The target is a PIN domain-containing protein from Cyanophyceae.

Target sequence: MTAEPRVVLDACVLIPQYLRDTLLSIAWRGLYSPYWSKLILEETTRNLINRYNITSIKALNPVETMKAAFPEAMIEVPSGLIELMTNDLKDRHVLATAVMAKANLILTNNLPDFSLSALEIWGIKAQSPDTFLSHLFDEYPEEIKFSLNRQVEKYKNPQKSLAELLEFLDKKANLSNFCQKITKIL

Starting minibinder: MREEEEREALEAVIAQLDKIFEKILKRREEAAKKGEKPSPFSEGLFTDDDWEALEDAVERLEAIVSSDGLSPRTRPLVRSILRLIRRILGLRR

Folding the sequences together gives this model.
């Protein structure tokens, strides 16, 4: 009976590969509905090019795969709405995306840029990936375990164990609470 | 072409919304210059003309949906804009 959350994914949670894979694998299983905008995906692409020295070759850009996998996730945002948002200037486009998507939640590692006062009038919350995934695990522990196992099964070159994925998520993606919860039930 | 006519009508509504948003932003800025701190998005930032334009925009979008149906390409944006306008109209109670 409970509708799945409608979640806008900020660029910062899409840039790290294994965090992105975890979030999108869980979305693929229907545990939440992801949303983004052209501006969010452009910011993601710029960071992948600048931080990781990848080319903008279409085959190496995960953004094209994301758009294909989640065609309903793309939200168009009126430019005038962006200017009306009252959170941190550089992230107003993310909040405006959430308003247009009628999202419950913005997922971000930049929580201070999404002040409570700016979000509250829209009924939107911001959470870290660690908090969000921890809450989702508390609600759907078996579905999360299944999703993580399916995620690791897809890594073939090189293969990865669930323990190796969790170590990366804990140490490199700041998902310590989430990973502790999963490790307790292994 | 029907799809082209739908897109043109939608773009006209978006342009009208952006004009209203520009006026609201200016009113918010003028209030701040006077030392006032109104809620950043509240009923008091809209004039009667703004409310009428928003109601007309809803009617225009609803007519597109009712009489001709929406192409799958434009449906998500029309629904998002209707939700936004209806939320704004709800500020009046």
């Amino acid at each position: 009976m409970t509708a799945e959350p409608r979640v806008v994914l900020d660029a910062c949670v899409l840039i790290p590969q294994y965090l992105r894979d975890t979030l999108l694998s869980i979305a693929w299983r229907g545990l939440y509905s992801p949303y983004w905008s052209k501006l969010i995906l452009e910011e993601t692409t710029r960071n992948l090019i600048n931080r990781y020295n990848i080319t903008s070759i279409k085959a190496l850009n995960p953004v094209e795969t994301m758009k294909a996998a989640f065609p309903e996730a793309m939200i168009e945002v009126p430019s005038g709405l962006i200017e009306l948002m009252t959170n941190d200037l550089k992230d107003r486009h993310v909040l405006a995306t959430a308003v247009m998507a009628k999202a419950n939640l913005i997922l971000t590692n930049n929580l201070p840029d999404f002040s409570l006062s700016a979000l509250e009038i829209w009924g939107i919350k911001a959470q870290s990936p660690d908090t969000f995934l921890s809450h989702l695990f508390d609600e759907y522990p078996e579905e999360i375990k299944f999703s993580l196992n399916r995620q690791v099964e897809k890594y073939k070159n090189p293969q990865k164990s669930l323990a190796e994925l969790l170590e990366f998520l804990d140490k490199k993606a700041n998902l310590s609470n989430f990973c502790q919860k999963i490790t307790k039930i292994l | 072409m029907r799809e082209e006519e739908e897109r043109e009508a939608l773009e006209a509504v978006i342009a009208q919304l952006d004009k209203i948003f520009e006026k609201i932003l200016k009113r918010r800025e003028e209030a701040a210059k006077k030392g006032e701190k109104p809620s950043p998005f509240s009923e008091g930032l809209f004039t009667d003309d703004d409310w009428e334009a928003l109601e007309d925009a809803v009617e225009r979008l609803e007519a597109i949906v009712s009489s001709d149906g929406l192409s799958p390409r434009t449906r998500p944006l029309v629904r998002s804009i209707l939700r936004l306008i209806r939320r704004i109209l709800g500020l009046r109670r």

All structures and binding changes here are computed predictions, and none has been confirmed by measurement.

Binder L91, in helix 3, has no steady contact with the target. Is predicted binding increased, decreased or unchanged by L91F? It increases, and the mutation is kept. F91 rests against target W122, which suggests that the larger ring reaches a nonpolar surface the leucine misses.

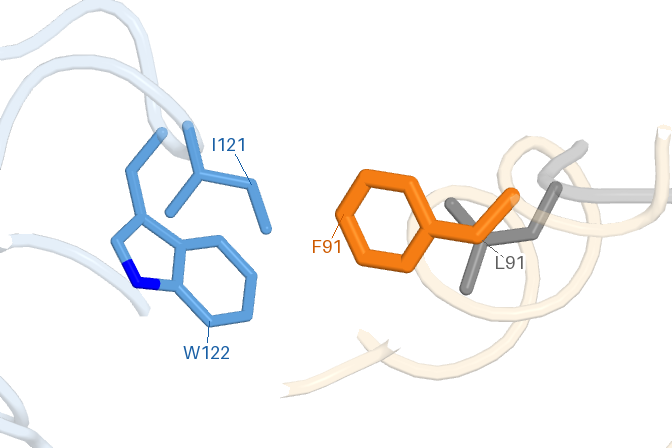
L91F beside target I121 and W122, with the old side chain in gray, the new one in orange and target residues in blue. Throughout, dashed lines are the polar contacts of just the one model drawn; the text goes by what most predictions agree on, which may be fewer bonds.

Binder S80, also in helix 3, sits against target M100. What does S80F do to the modelled strength of the complex? It weakens it sharply, so serine stays. No reliable binding arrangement emerges, perhaps because the ring is too bulky for this spot.

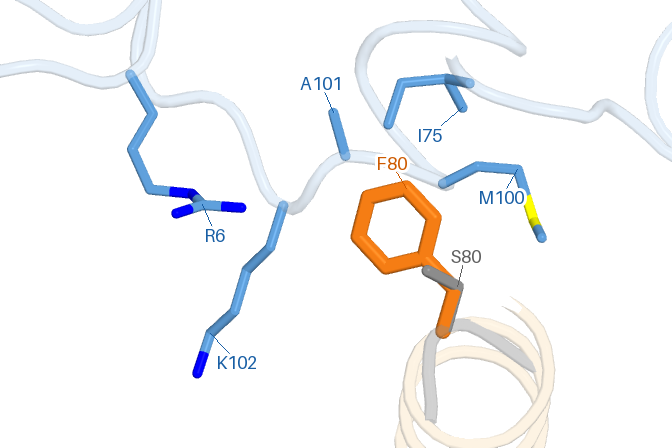
S80F overlaid on the earlier design's pose, with target R6, I75, M100, A101 and K102.

Binder L25 in helix 1 touches target L84, and the binder's loop residue F41 touches target L84 and W122. If the budget covers only variants expected to bind better, does L25Y/F41Y qualify? No, predicted binding falls steeply, and the pair is dropped. The binder cannot be placed with confidence. Added bulk or a buried hydroxyl could be responsible, at either position.

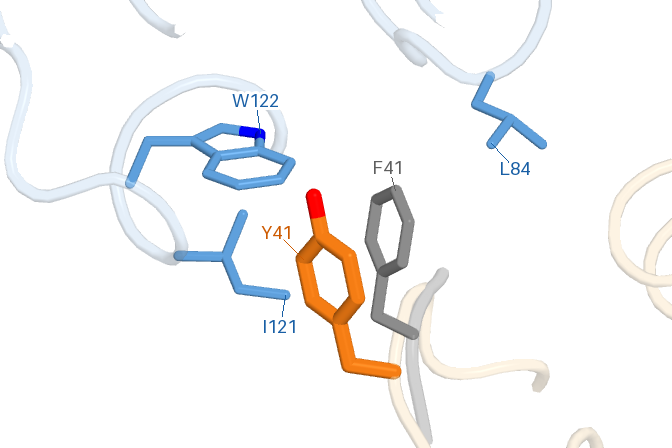
F41Y overlaid on the earlier design's pose, with target L84, I121 and W122.

Is L25F alone, replacing the leucine that touches target L84, likely to improve, impair or maintain binding? It is predicted to impair it badly and is set aside. Again the model finds no convincing complex. Even without a hydroxyl, a ring seems too large here.

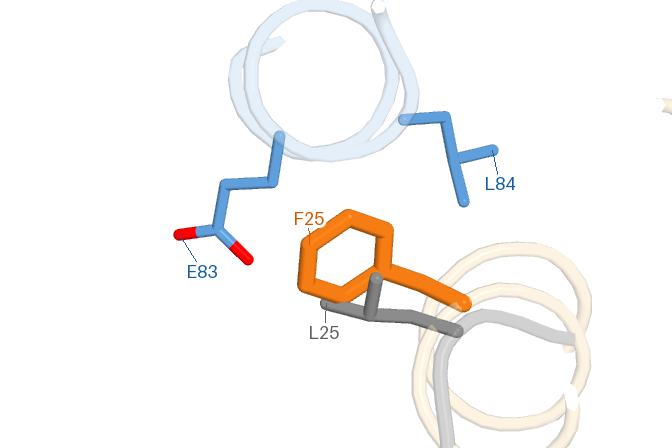
L25F overlaid on the earlier design's pose, with target E83 and L84.

L25V shortens that same neighbor of target L84. Does computed binding go up, go down or hold? It goes up, and L25V joins L91F in the best design so far. V25 touches both E83 and L84 on the target, although binder R28 stops packing against target L84. The compact branched side chain may sit more comfortably against this target helix.

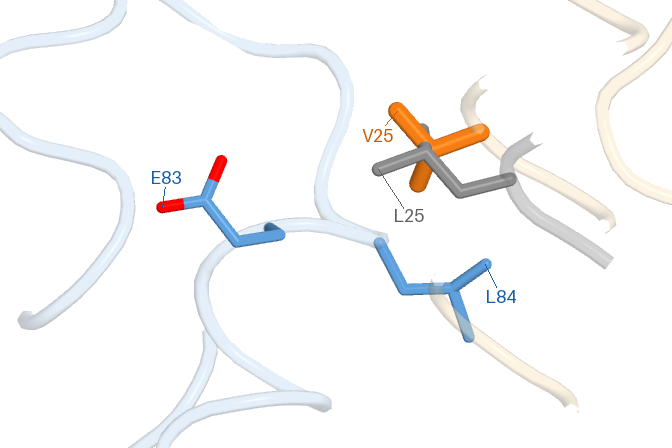
L25V with target E83 and L84.

Binder F41 now lies against target I121 and W122. How does F41L change the predicted strength of the complex? It weakens it, so phenylalanine remains. The leucine touches target L84, I121 and W122, while binder P40 loses its contact with target I121. Touching more residues need not mean fitting better, and a flat ring may match this patch more closely.

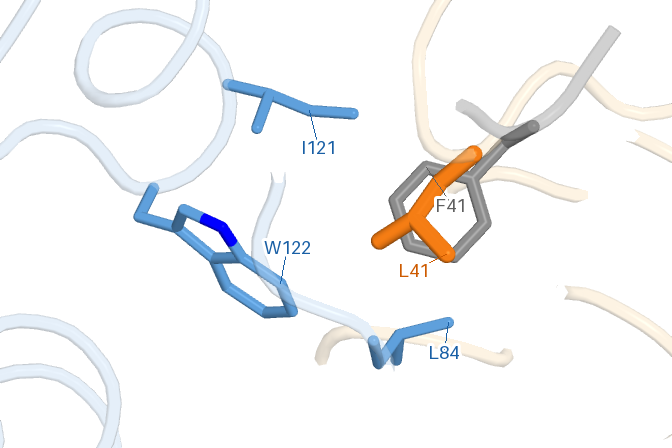
F41L with target L84, I121 and W122.

Binder V25 contacts target E83 and L84, while I88 in the binder's helix 3 only grazes target L84 and W122. Would V25A/I88M earn a place on a shortlist of stronger predicted binders? No, it scores far worse and is discarded. A25 keeps target E83 but loses L84, M88 settles against target L84, and binder D18 gains a hydrogen bond to target S79. Alanine may be too small, though the methionine could also be at fault.

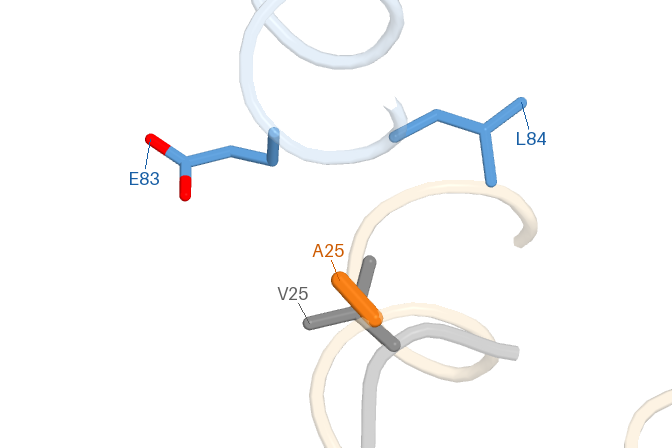
V25A with target E83 and L84.

Should we expect F41V, which removes the ring lying against target I121 and W122, to help, hurt or preserve binding? The prediction is that it hurts a great deal, and the mutation is rejected. The binder's placement becomes uncertain. Valine is probably too short to cover the same surface.

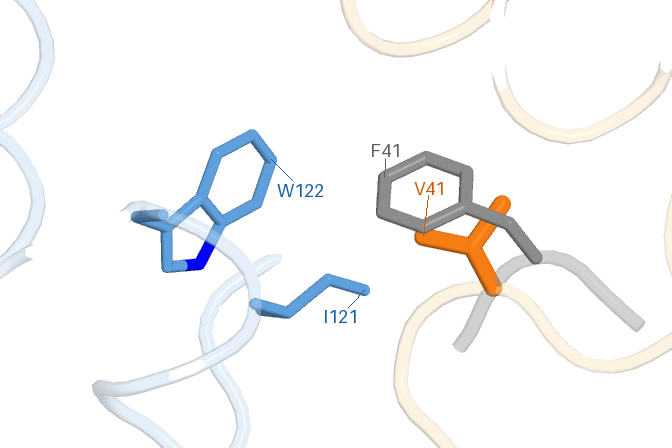
F41V with target I121 and W122.

Binder F41 touches target I121 and W122, and binder R87 in helix 3 both leans on W122 and hydrogen bonds to its backbone. Does F41W/R87K raise predicted binding, lower it or leave it alone? It lowers it greatly, so neither mutation is kept. W41 touches target L84, I121 and W122. K87 still leans on W122 but bonds to the backbone of target I121 instead, and binder P40 loses I121. The larger ring may displace the loop, or lysine may be a poor substitute for arginine's broad, flat tip; this variant cannot separate the two.

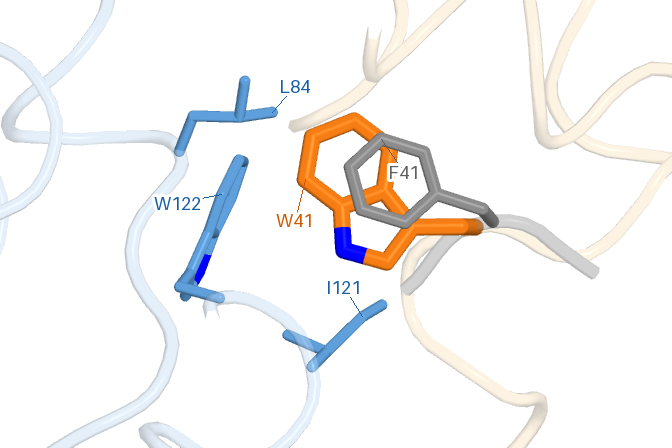
F41W with target L84, I121 and W122.

What happens to the modelled complex when F41I puts a branched side chain where the ring meets target I121 and W122? It becomes much weaker, and F41 stays. No dependable pose is found. Together with the leucine and valine results, this suggests that the site cares about shape as well as greasiness.

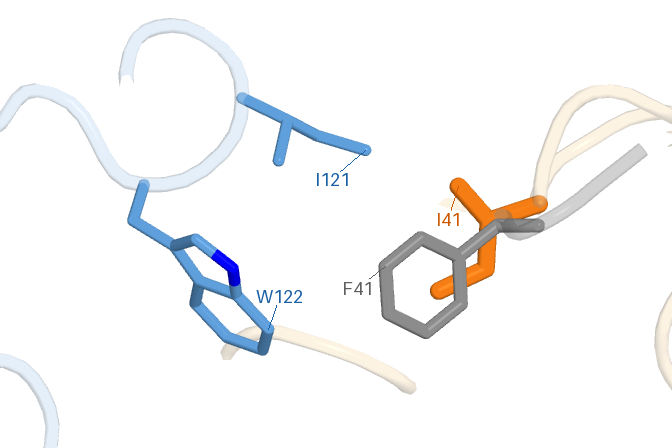
F41I overlaid on the earlier design's pose, with target I121 and W122.

Binder I81 in helix 3 only brushes target M100. If only predicted gains are worth paying for, is I81L worth it? Yes, computed binding rises, and I81L is added to the best design so far. The new leucine packs against target M100, and binder D18 gains a hydrogen bond to target S79. Moving the branch farther from the backbone probably helps the side chain reach the methionine.

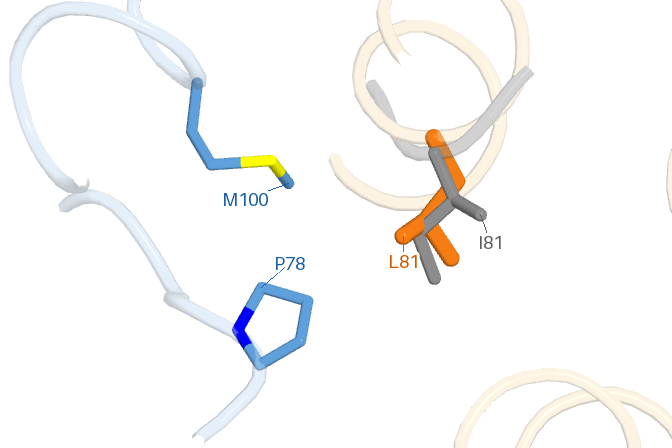
I81L with target P78 and M100.

In this design, binder S80 touches target M100 and also hydrogen bonds to its backbone. Is S80F likely to improve, impair or maintain binding here? It is predicted to impair it severely and is not adopted. The model cannot settle on a bound structure. Phenylalanine lacks the serine's hydroxyl and probably crowds a tight junction.

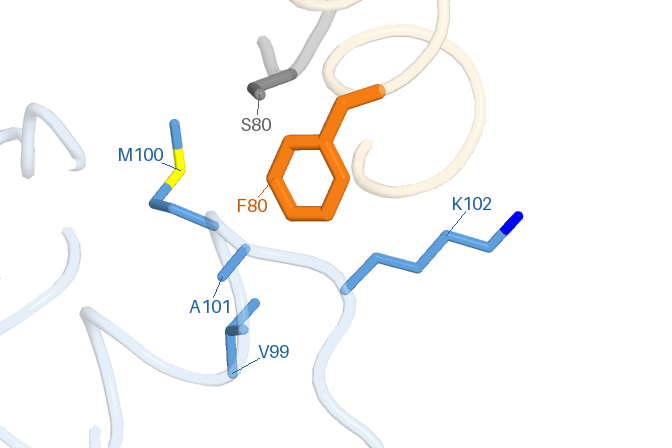
S80F with target V99, M100, A101 and K102.

Binder D68 sits in a loop with no lasting target contact. With D68E, is predicted binding higher, lower or unchanged? It is about unchanged, so D68 stays. E68 makes no steady contact either, which would explain why a longer acid matters little. Binder F91 loses a contact with target I121 at no apparent cost.

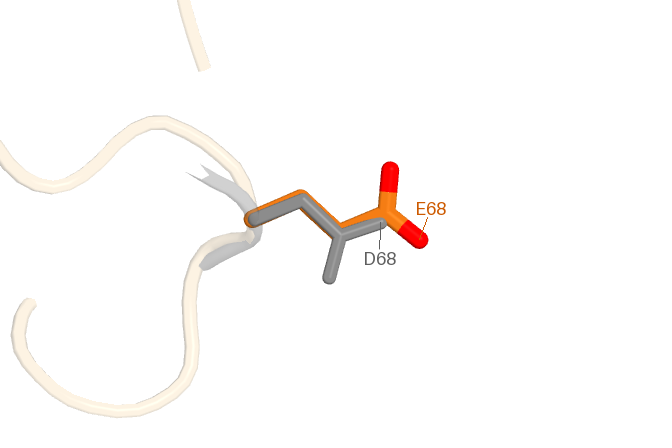
D68E, with no target residue close enough to draw.

Binder D18 in helix 1 touches target G80 and hydrogen bonds to its backbone and to target S79, while binder P76 in helix 3 has no steady contact. What does D18N/P76R do to the expected strength of the complex? It strengthens it, and both mutations are carried forward. N18 keeps the aspartate's contacts, R76 just reaches target E72, and binder R73 gains a salt bridge to target E76. Binder R28 loses a hydrogen bond to the backbone of target E83 but is no longer near the like-charged target R92, and binder F91 loses target I121. Both mutations make the binder more positive, which may suit this acidic stretch, but neither can be credited alone.

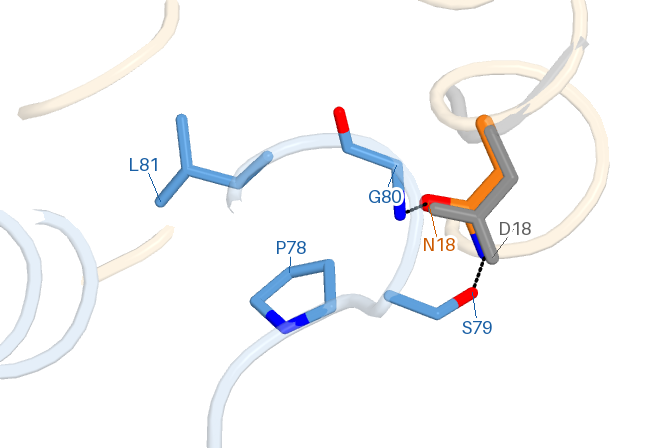
D18N with target P78, S79, G80 and L81.

Binder V13 in helix 1 has no consistent contact with the target. Does V13I make the cut if we fund only predicted improvements? It doesn't; computed binding is essentially flat, and valine is retained. I13 also fails to engage the target, so its extra carbon probably adds nothing to the interface.

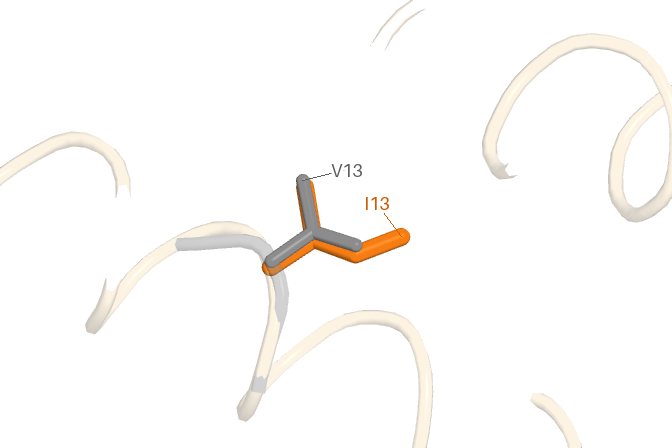
V13I, with no target residue near enough to show.

Binder V25 touches target E83 and L84, and binder S80 touches and hydrogen bonds to target M100. Would you expect V25L/S80F to improve, impair or maintain binding? The prediction is a large impairment, and the variant is dropped. No trustworthy pose appears. S80F is the likelier main cause, given its effect alone, although leucine at 25 also trails valine in the earlier comparison.

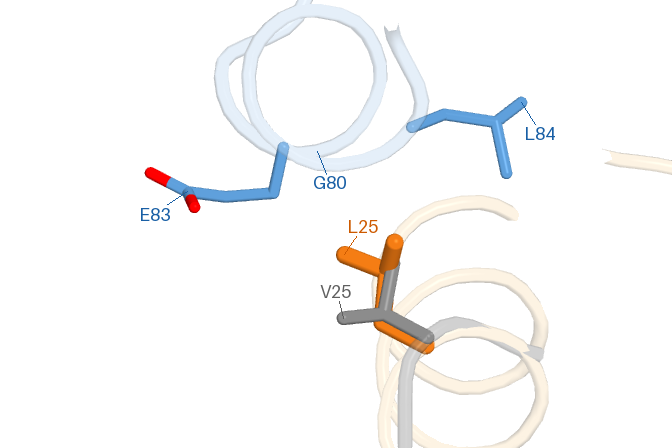
V25L overlaid on the earlier design's pose, with target G80, E83 and L84.

The best design overall carries D18N/L25V/P76R/I81L/L91F. It is predicted to bind far better than the start, with a confidently modelled interface.

Final sequence: MREEEEREALEAVIAQLNKIFEKIVKRREEAAKKGEKPSPFSEGLFTDDDWEALEDAVERLEAIVSSDGLSPRTRRLVRSLLRLIRRILGFRR

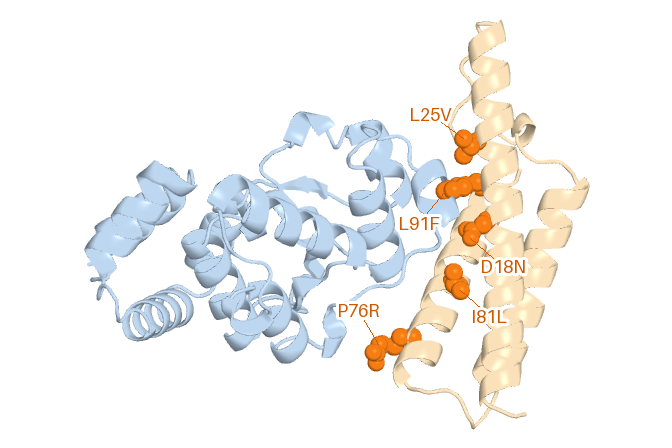
The final complex, with the target in pale blue, the binder in pale orange and side chains that differ from the start as orange spheres.

The predictions favor a binder that covers the target's nonpolar L81, L84, M100, I121 and W122 with well-fitted side chains. Binder F21, I24 and V25 gather around target L84, binder L81 meets target M100, and binder F41 and L84 meet target W122. Around them, binder N18, R28, S80, R83 and R87 hydrogen bond to the target's backbone, and binder R73 pairs with target E76.

Among the binder residues tried, the predictions prefer valine at 25, phenylalanine at 41, a small serine at 80, leucine at 81, and N18 with R76 as a pair. Phenylalanine at 91 helps when introduced, though it is not among the final design's steady contacts. They disfavor rings at 25 or 80 and aliphatic replacements for F41, and offer no reward for conservative swaps at 13 or 68, away from the interface.